The target is a MucBP domain-containing protein from Lactobacillaceae, and the sequence used here may be a single domain of it. Its binding site spans several β-strands and the neighbouring loops, and the binder is a nanobody.

Target sequence: MEKGSVDVIYVDEHGNVLPGGDLTVVKDNVPVGESYSTTQKDFAGYTFVRMGTGSADVSGKVTPGTQHVIYVYSKNLDPVPEIKRGTVTVVYVDE

Starting nanobody: QVQLQESGGGLVQAGGSLRLSCAASGTIRRNLLRGWYRQAPGKERELVAGIESDGTILYADSVKGRFTISRDNAKNTVYLQMNSLKPEDTAVYYCAVVLKLSRGSGPPYGYWGQGTQVTVSS

Folding the sequences together gives this model.
């Protein structure tokens, strides 16, 4: 009987695993054709942007070997005042 | 949760040797590549040497015969012995524990150390 595995990992845009996004086994050496599913996670300070290069589908059927489901996140930028590069916001008050 | 800590980088004259160490904390799952990547200024990060979970060892062609990768499972540490160093070996060397992906599949995904500078002067 041909077998396969599926795991999931959550990384930033540099390929680094996020805290709480460690590689996790979804299906471990199960019959090919078995269904699997994964879920997107929320990470504080990050926004999901894409699936990683070479990622398996977020859900589907197990194939021979190991499929990796790879979620990629971008770090949110700190707020930056609008006065960057000399821009000035002027507020007028009549009183 | 895996954390990686590199040590052993520095400045060395051409022909010299350095030994890099990478201590890992936490449990490392099977089917990951443990090893070393390097990145020179203006170039992409490239695999230098790696050990697969089944014990298979990989080397970049440019370092074969000069570099040796090894591991100490009791210390959860991987080493890179770099002999006969050349100026072109100058780079930041990164310890990594990454998913094994096909060539050209983009950046390796996994756990990365902070990097250690190796500078080889002529």
């Amino acid at each position: 009987m041909e077998k396969g595995s599926v795991d999931v990992i959550y990384v930033d845009e540099h390929g680094n695993v996020l805290p709480g996004g460690d590689l996790t086994v979804v299906k471990d050496n199960v019959p090919v054709g078995e269904s699997y599913s994964t879920t997107q996670k929320d990470f504080a300070g990050y926004t999901f942007v894409r699936m990683g290069t070479g990622s398996a589908d977020v859900s589907g059927k197990v194939t021979p070997g190991t499929q990796h489901v790879i979620y990629v996140y971008s770090k949110n930028l700190d707020p930056v005042p609008e006065i960057k590069r000399g821009t000035v916001t002027v507020v007028y008050v009549d009183e | 949760q895996v954390q990686l800590q590199e040590s052993g980088g520095g400045l060395v004259q051409a022909g010299g040797s350095l030994r890099l160490s990478c201590a890992a904390s936490g449990t490392i799952r099977r089917n990951l590549l443990r090893g070393w990547y390097r990145q020179a200024p203006g170039k992409e990060r490239e695999l230098v040497a790696g050990i697969e979970s089944d014990g298979t060892i990989l080397y970049a062609d440019s370092v074969k015969g000069r570099f040796t990768i090894s591991r100490d499972n009791a210390k959860n540490t991987v080493y890179l012995q770099m002999n006969s160093l050349k100026p072109e070996d100058t780079a930041v060397y990164y310890c990594a524990v990454v998913l094994k992906l096909s060539r050209g599949s983009g950046p390796p995904y996994g756990y990365w150390g902070q990097g250690t500078q190796v500078t080889v002067s002529s």

All structures and binding effects described here are computed rather than measured, and may be mistaken.

In the starting model, the nanobody's CDR3 loop lies across the target's strand residues Val11, His68 and Ile70 and the loop running from Gly15 to Leu23. CDR1 meets the target at Leu23 and Val25. Mutations are always in the nanobody, and each design is compared with the parent sequence, the best one found up to that point.

The interaction made by the L99I+S105R+Y111L variant is predicted to lose much of the parent's strength. In CDR3, Leu111 still rests on the target's Val17 but has no hydroxyl to replace the tyrosine's hydrogen bond to Asp22. The binder's Gln1 also loses its backbone bond to that aspartate. Ile99 keeps target His68 while trading Leu23 and Ile70 for Ile9, and Arg105 finds no lasting partner. Either the polar losses or the altered packing could be responsible.

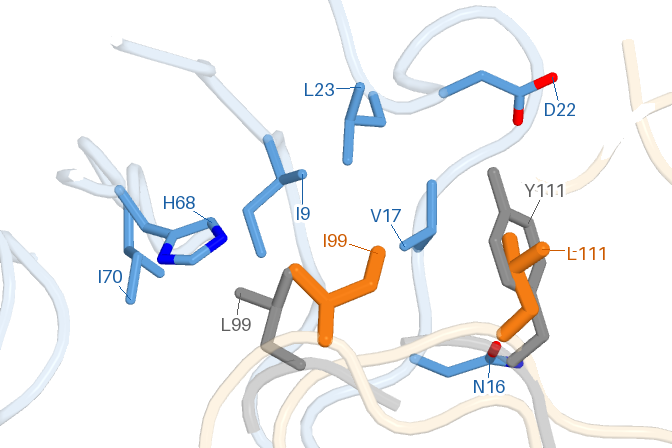
L99I+Y111L near target Ile9, Val17, Asp22, Leu23, His68 and Ile70, with old side chains gray, new ones orange and target residues blue. Each close-up shows one of several predicted models, with close polar atoms joined by dashes; some don't hold up in repeat predictions, and the text doesn't count them.

With R29K+P108L+Y109A in place, the nanobody is expected to bind less well. Its Tyr109 normally lies against the target's Val11, Gly15, Gly52 and Ile70 and hydrogen-bonds to the Thr53 backbone. Alanine retains only Val11 and Ile70, a likely source of the loss. Leu108, like the proline, merely grazes target Gly15, while Lys29 in CDR1 gives up target Val25 and gains a hydrogen bond to the Leu23 backbone.

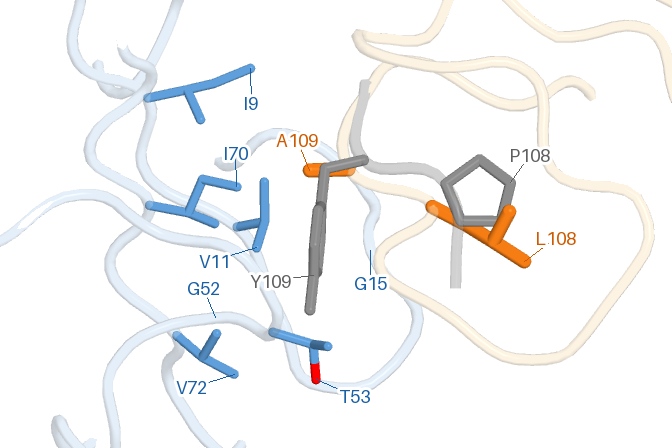
Y109A+P108L beside target Val11, Gly15, Gly52, Thr53 and Ile70.

Judged against the parent sequence, L99F+G106V+Y111E confers greatly diminished predicted binding, and the complex cannot be modelled reliably. Phenylalanine may be too bulky where Leu99 fits among the target's Leu23, His68 and Ile70. Glu111 would also bring a negative charge near target Asp22, in place of a hydrogen-bond donor.

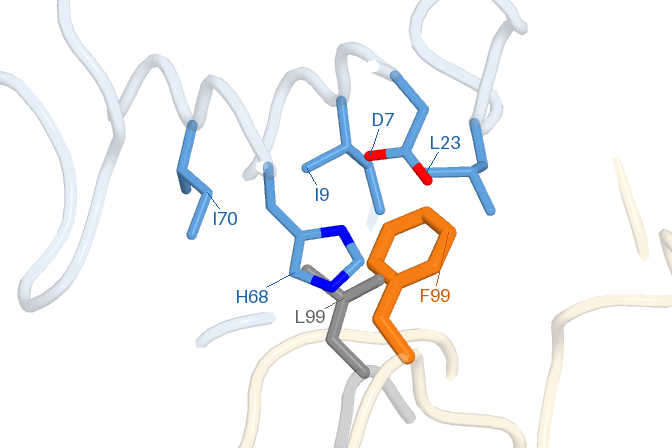
L99F overlaid on the parent's pose, with target Leu23, His68 and Ile70.

The modelled interaction of L32E+P108R+Y109V is far weaker than the parent's, and its geometry is uncertain. Glu32 would put a carboxylate where leucine covers the target's nonpolar Leu23, and Val109 lacks the reach and hydroxyl of tyrosine. Both could contribute.

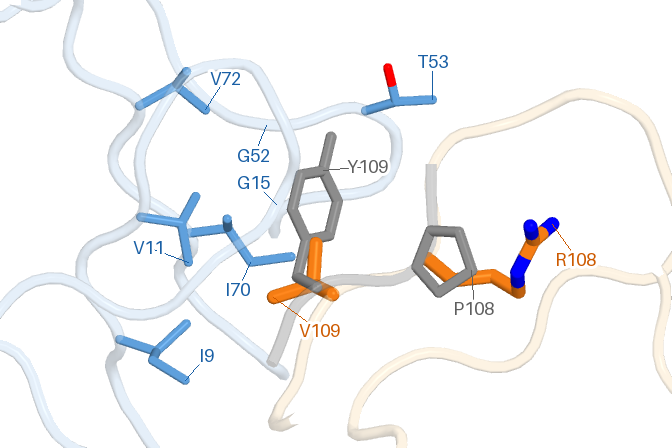
Y109V+P108R near target Val11, Gly15, Thr53 and Ile70.

Carrying R29K+G110R+Y111R, the nanobody is predicted to bind much worse, with no dependable placement on the target. In the parent, the Gly110 backbone hydrogen-bonds to the backbone of target Gly15 and Val17. So close an approach probably leaves little room for arginine, and the design also removes Tyr111 from the same target loop.

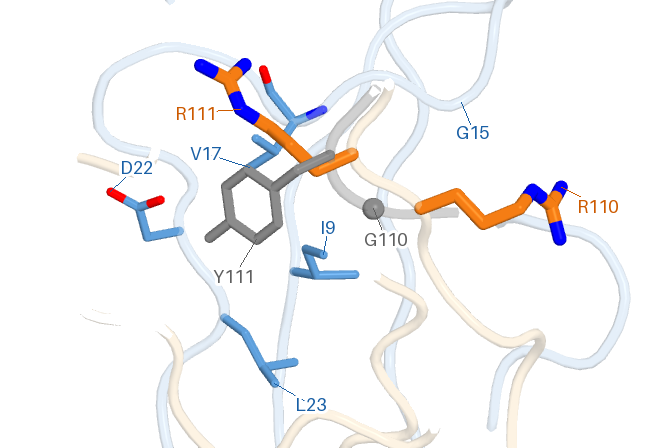
G110R+Y111R overlaid on the parent's pose, with target Gly15, Val17 and Asp22.

Relative to the parent sequence, G106N confers essentially no change in computed binding. This CDR3 glycine has no persistent target contact, and asparagine only brushes the target's Thr53. A hydrogen bond appears between binder Asn31 and target Asp7 without evident benefit. The starting sequence remains the parent.

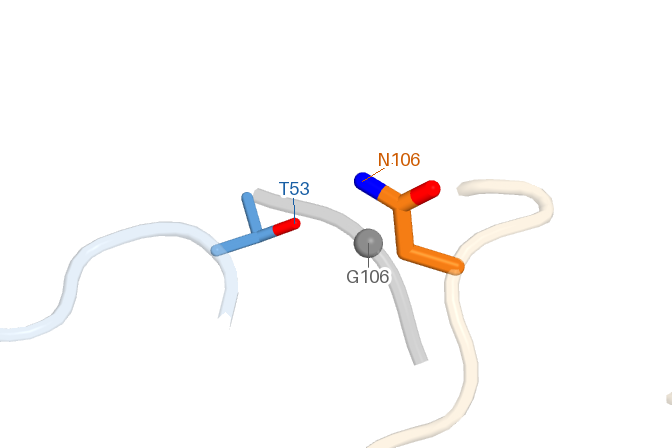
G106N beside target Thr53.

The G106D+Y109R+G110I variant suffers a large loss of predicted binding strength and yields no trustworthy complex. Arg109 would bring charge to a largely nonpolar patch, while the branched Ile110 may obstruct backbone pairing with the target loop. Their effects cannot be separated from that of Asp106.

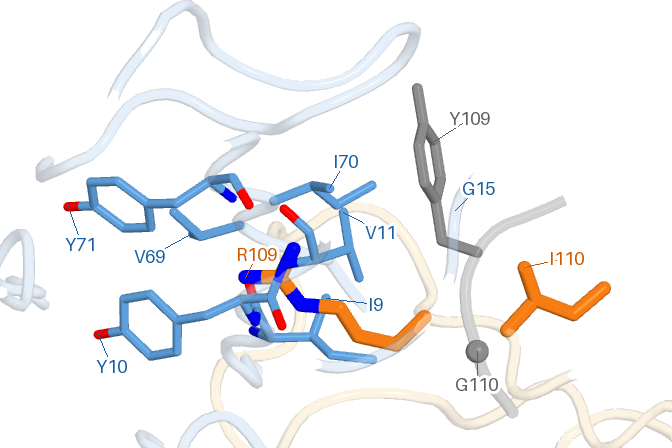
Y109R+G110I overlaid on the parent's pose, with target Val11, Gly15 and Ile70.

With N31T+L32R+Y109D, much poorer binding is expected, and the binding mode is unresolved. The parent's Asn31 only skims target Thr66, whereas Leu32 covers target Leu23 and Tyr109 covers target Val11 and Ile70. Charged replacements would have to shed water to occupy these hydrophobic surfaces, which may explain the result.

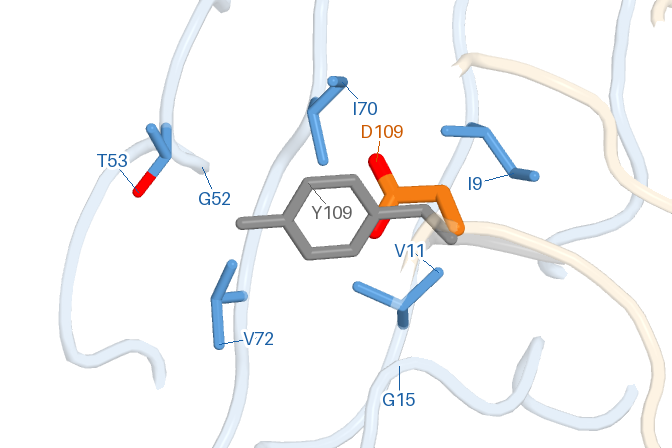
Y109D overlaid on the parent's pose, with target Val11, Thr53 and Ile70.

Set against the parent sequence, K100T+R103E+S105D confers improved predicted binding and becomes the new parent. Thr100 loses the lysine's faint contact with target His68, position 103 remains unengaged, and Asp105 touches target Thr53 as lightly as serine does. The bond from binder Asn31 to target Asp7 appears again, but it also accompanies the neutral G106N, so contacts do not explain the gain. CDR3 becomes more negative, which might alter its conformational preferences.

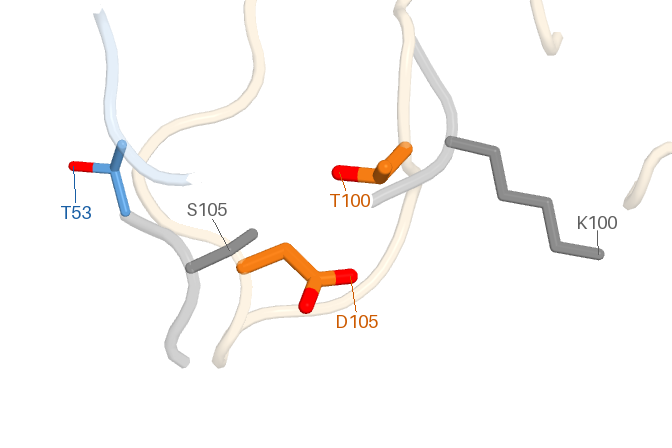
S105D+K100T with target Thr53.

The interaction computed for G106D+P108S+Y109K falls far below that of the new parent, and no bound arrangement is convincing. Lysine offers no flat ring to lay on the target's Val11 and Ile70, and replacing Pro108 with serine may loosen the adjoining CDR3 backbone.

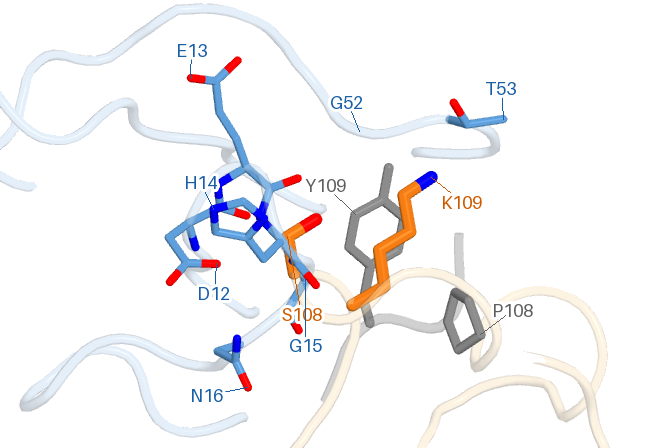
Y109K+P108S overlaid on the parent's pose, with target Gly15, Gly52 and Thr53.

With R30K+P108K+Y109A in place, the nanobody is predicted to bind worse. Ala109 again keeps the target's Val11 and Ile70 but loses Gly15, Gly52 and the bond to Thr53, while Lys108 stays marginal at target Gly15. In CDR1, Lys30 fails to preserve the arginine's salt bridge with target Asp28, and Arg29 leaves target Val25. A contact gained between binder Leu99 and target Leu23 apparently does not compensate.

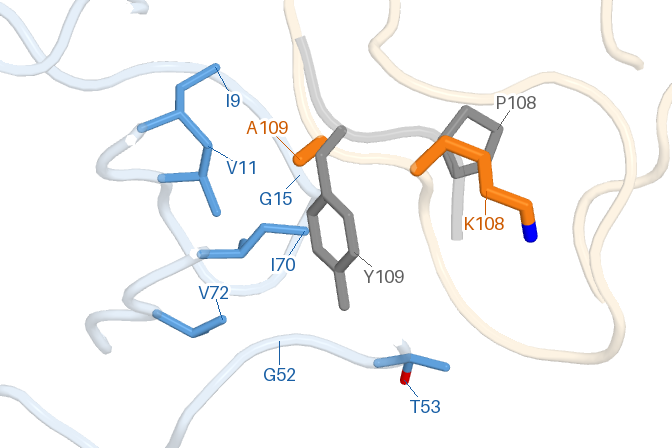
Y109A+P108K near target Val11, Gly15, Gly52, Thr53 and Ile70.

Compared with the parent sequence, G106S+P108Y+Y109W confers diminished binding in the model. Trp109 preserves the tyrosine's contacts, including the hydrogen bond, and adds packing against the target's Thr53 and Val72. Ser106 and Tyr108 make little or no contact, and binder Arg29 loses target Val25. A broader footprint at position 109 thus guarantees no gain, although the cost could lie in removing Pro108 as easily as in the larger ring.

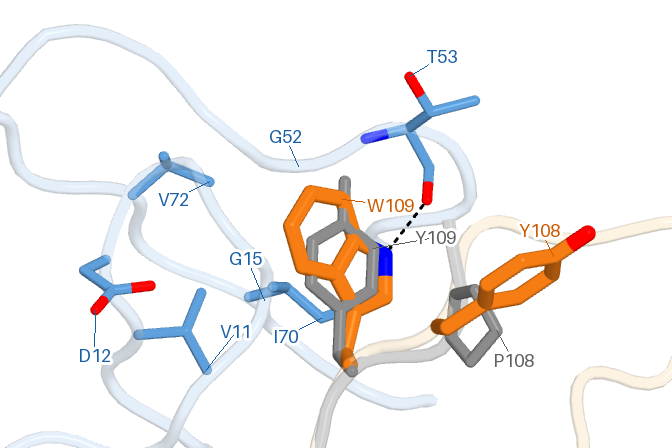
Y109W+P108Y beside target Val11, Gly15, Thr53, Ile70 and Val72.

The L32D+Y109I+G110H variant is predicted to interact far more weakly than the parent and cannot be positioned with confidence. Aspartate is a poor chemical match for the target's Leu23, isoleucine cannot reproduce the tyrosine's bond to target Thr53, and histidine may crowd the backbone pairing at binder position 110.

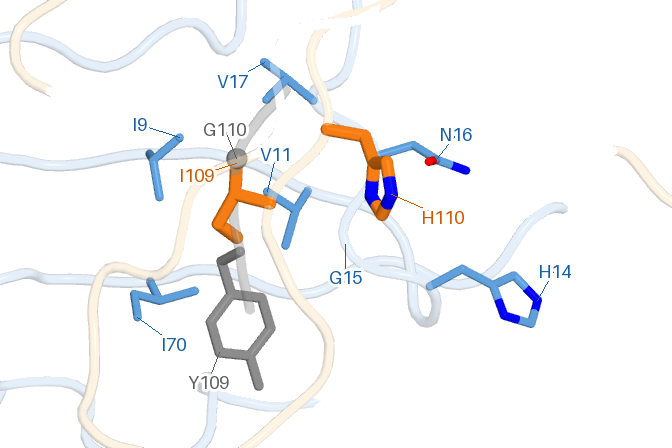
Y109I+G110H near target Val11, Gly15, Val17 and Ile70.

With L33P alone, the nanobody is expected to bind better, and the mutation is carried forward. Neither leucine nor proline at this CDR1 position makes a sustained target contact, so the effect is presumably indirect, perhaps through restriction of the backbone. The binder's Gln1 now lies against target Pro19 and hydrogen-bonds to Asp22 and the Gly20 backbone. Meanwhile, binder Arg29 releases target Leu23 and Val25, and Asn31 loses its bond to target Asp7.

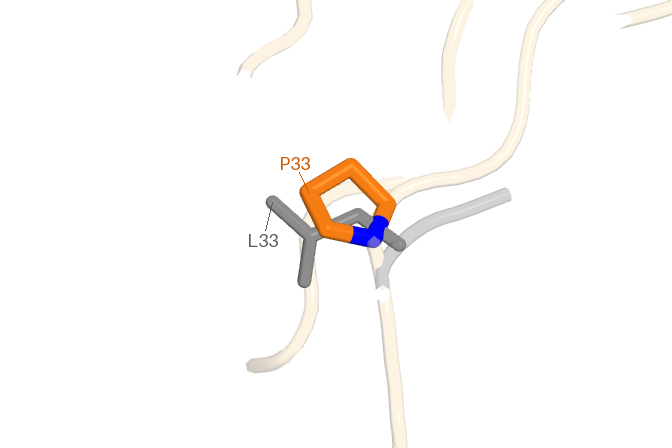
L33P, with no target residue near enough to be drawn.

Judged against this parent sequence, R29N+L32I+G104D confers improved predicted binding, and all three mutations are retained. Asn29 lightly touches target Val25, where the arginine has become disengaged. Ile32 maintains hydrophobic contact with target Leu23, and Asp104, like the glycine, has no stable partner. Elsewhere, binder Leu99 gains packing against target Leu23, and Asp105 against target Thr53. This closer fit may underlie the gain, but no single mutation can be credited.

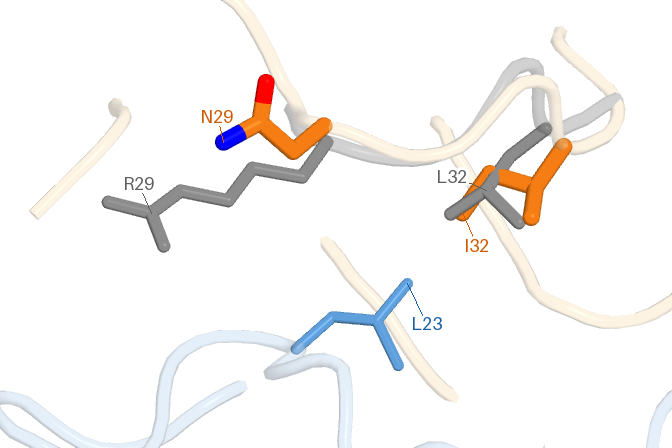
L32I+R29N with target Leu23.

The interaction modelled for P107T+Y109A+G110Y loses a great deal of strength against the parent, leaving no reliable structure. The design removes Pro107, which sits against the target's His14 and Gly15, along with the ring of Tyr109. Because the other Y109A designs suffer less, the proline's loss or the bulk at position 110 probably adds to the damage.

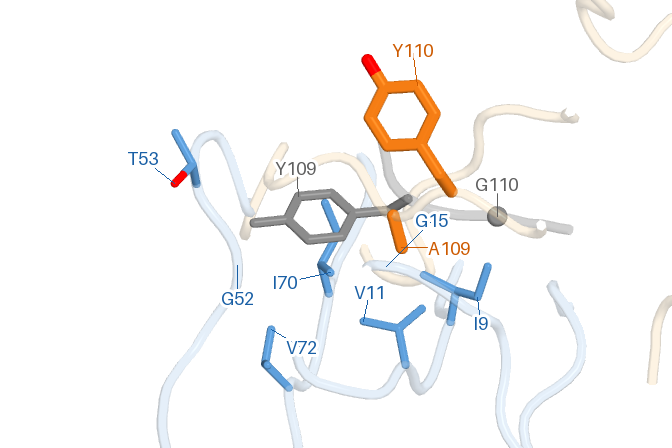
Y109A+G110Y overlaid on the parent's pose, with target Val11, Gly15, Thr53 and Ile70.

The best design overall combines R29N+L32I+L33P+K100T+R103E+G104D+S105D. It is predicted to bind far better than the starting nanobody, and its interface is modelled with confidence.

Final sequence: QVQLQESGGGLVQAGGSLRLSCAASGTINRNIPRGWYRQAPGKERELVAGIESDGTILYADSVKGRFTISRDNAKNTVYLQMNSLKPEDTAVYYCAVVLTLSEDDGPPYGYWGQGTQVTVSS

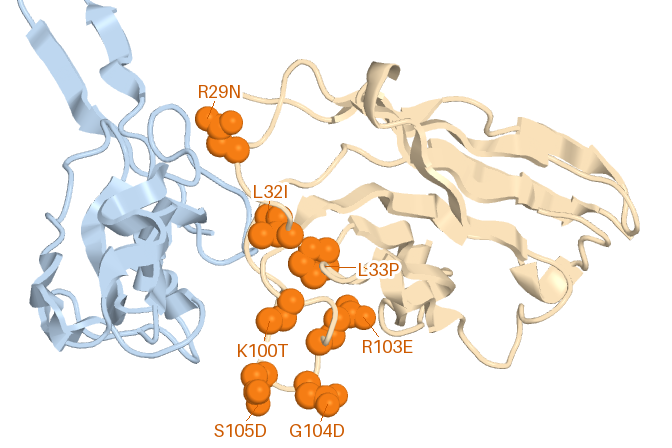
The whole final complex, with the target pale blue, the nanobody pale orange and side chains that differ from the start as orange spheres.

For this target, the predictions favor an intact CDR3 segment from Pro107 to Tyr111. Pro107 rests on the target's His14 and Gly15, and Tyr109 covers Val11 and Ile70 while bonding to the Thr53 backbone. Gly110 pairs with the backbone of the target loop, and Tyr111 supplies a ring for target Val17 and hydrogen bonds to Asp22 and the Leu23 backbone. Every design that alters this segment fares worse, although none changes one of its residues in isolation.

Around this core, the models favor aliphatic side chains at binder positions 32 and 99, with isoleucine against target Leu23 and leucine among Leu23, His68 and Ile70. Arg30 adds a salt bridge, to target Asp7 in the final complex, and the framework residues Gln1 and Trp112 engage the target loop. The predicted gains arise outside the core, from proline at position 33 and from grouped mutations that include a less basic, more acidic stretch at positions 100 to 105. The changes to avoid appear to be charge at positions 32, 109 and 111, replacement of either interface tyrosine, and bulk in place of Gly110.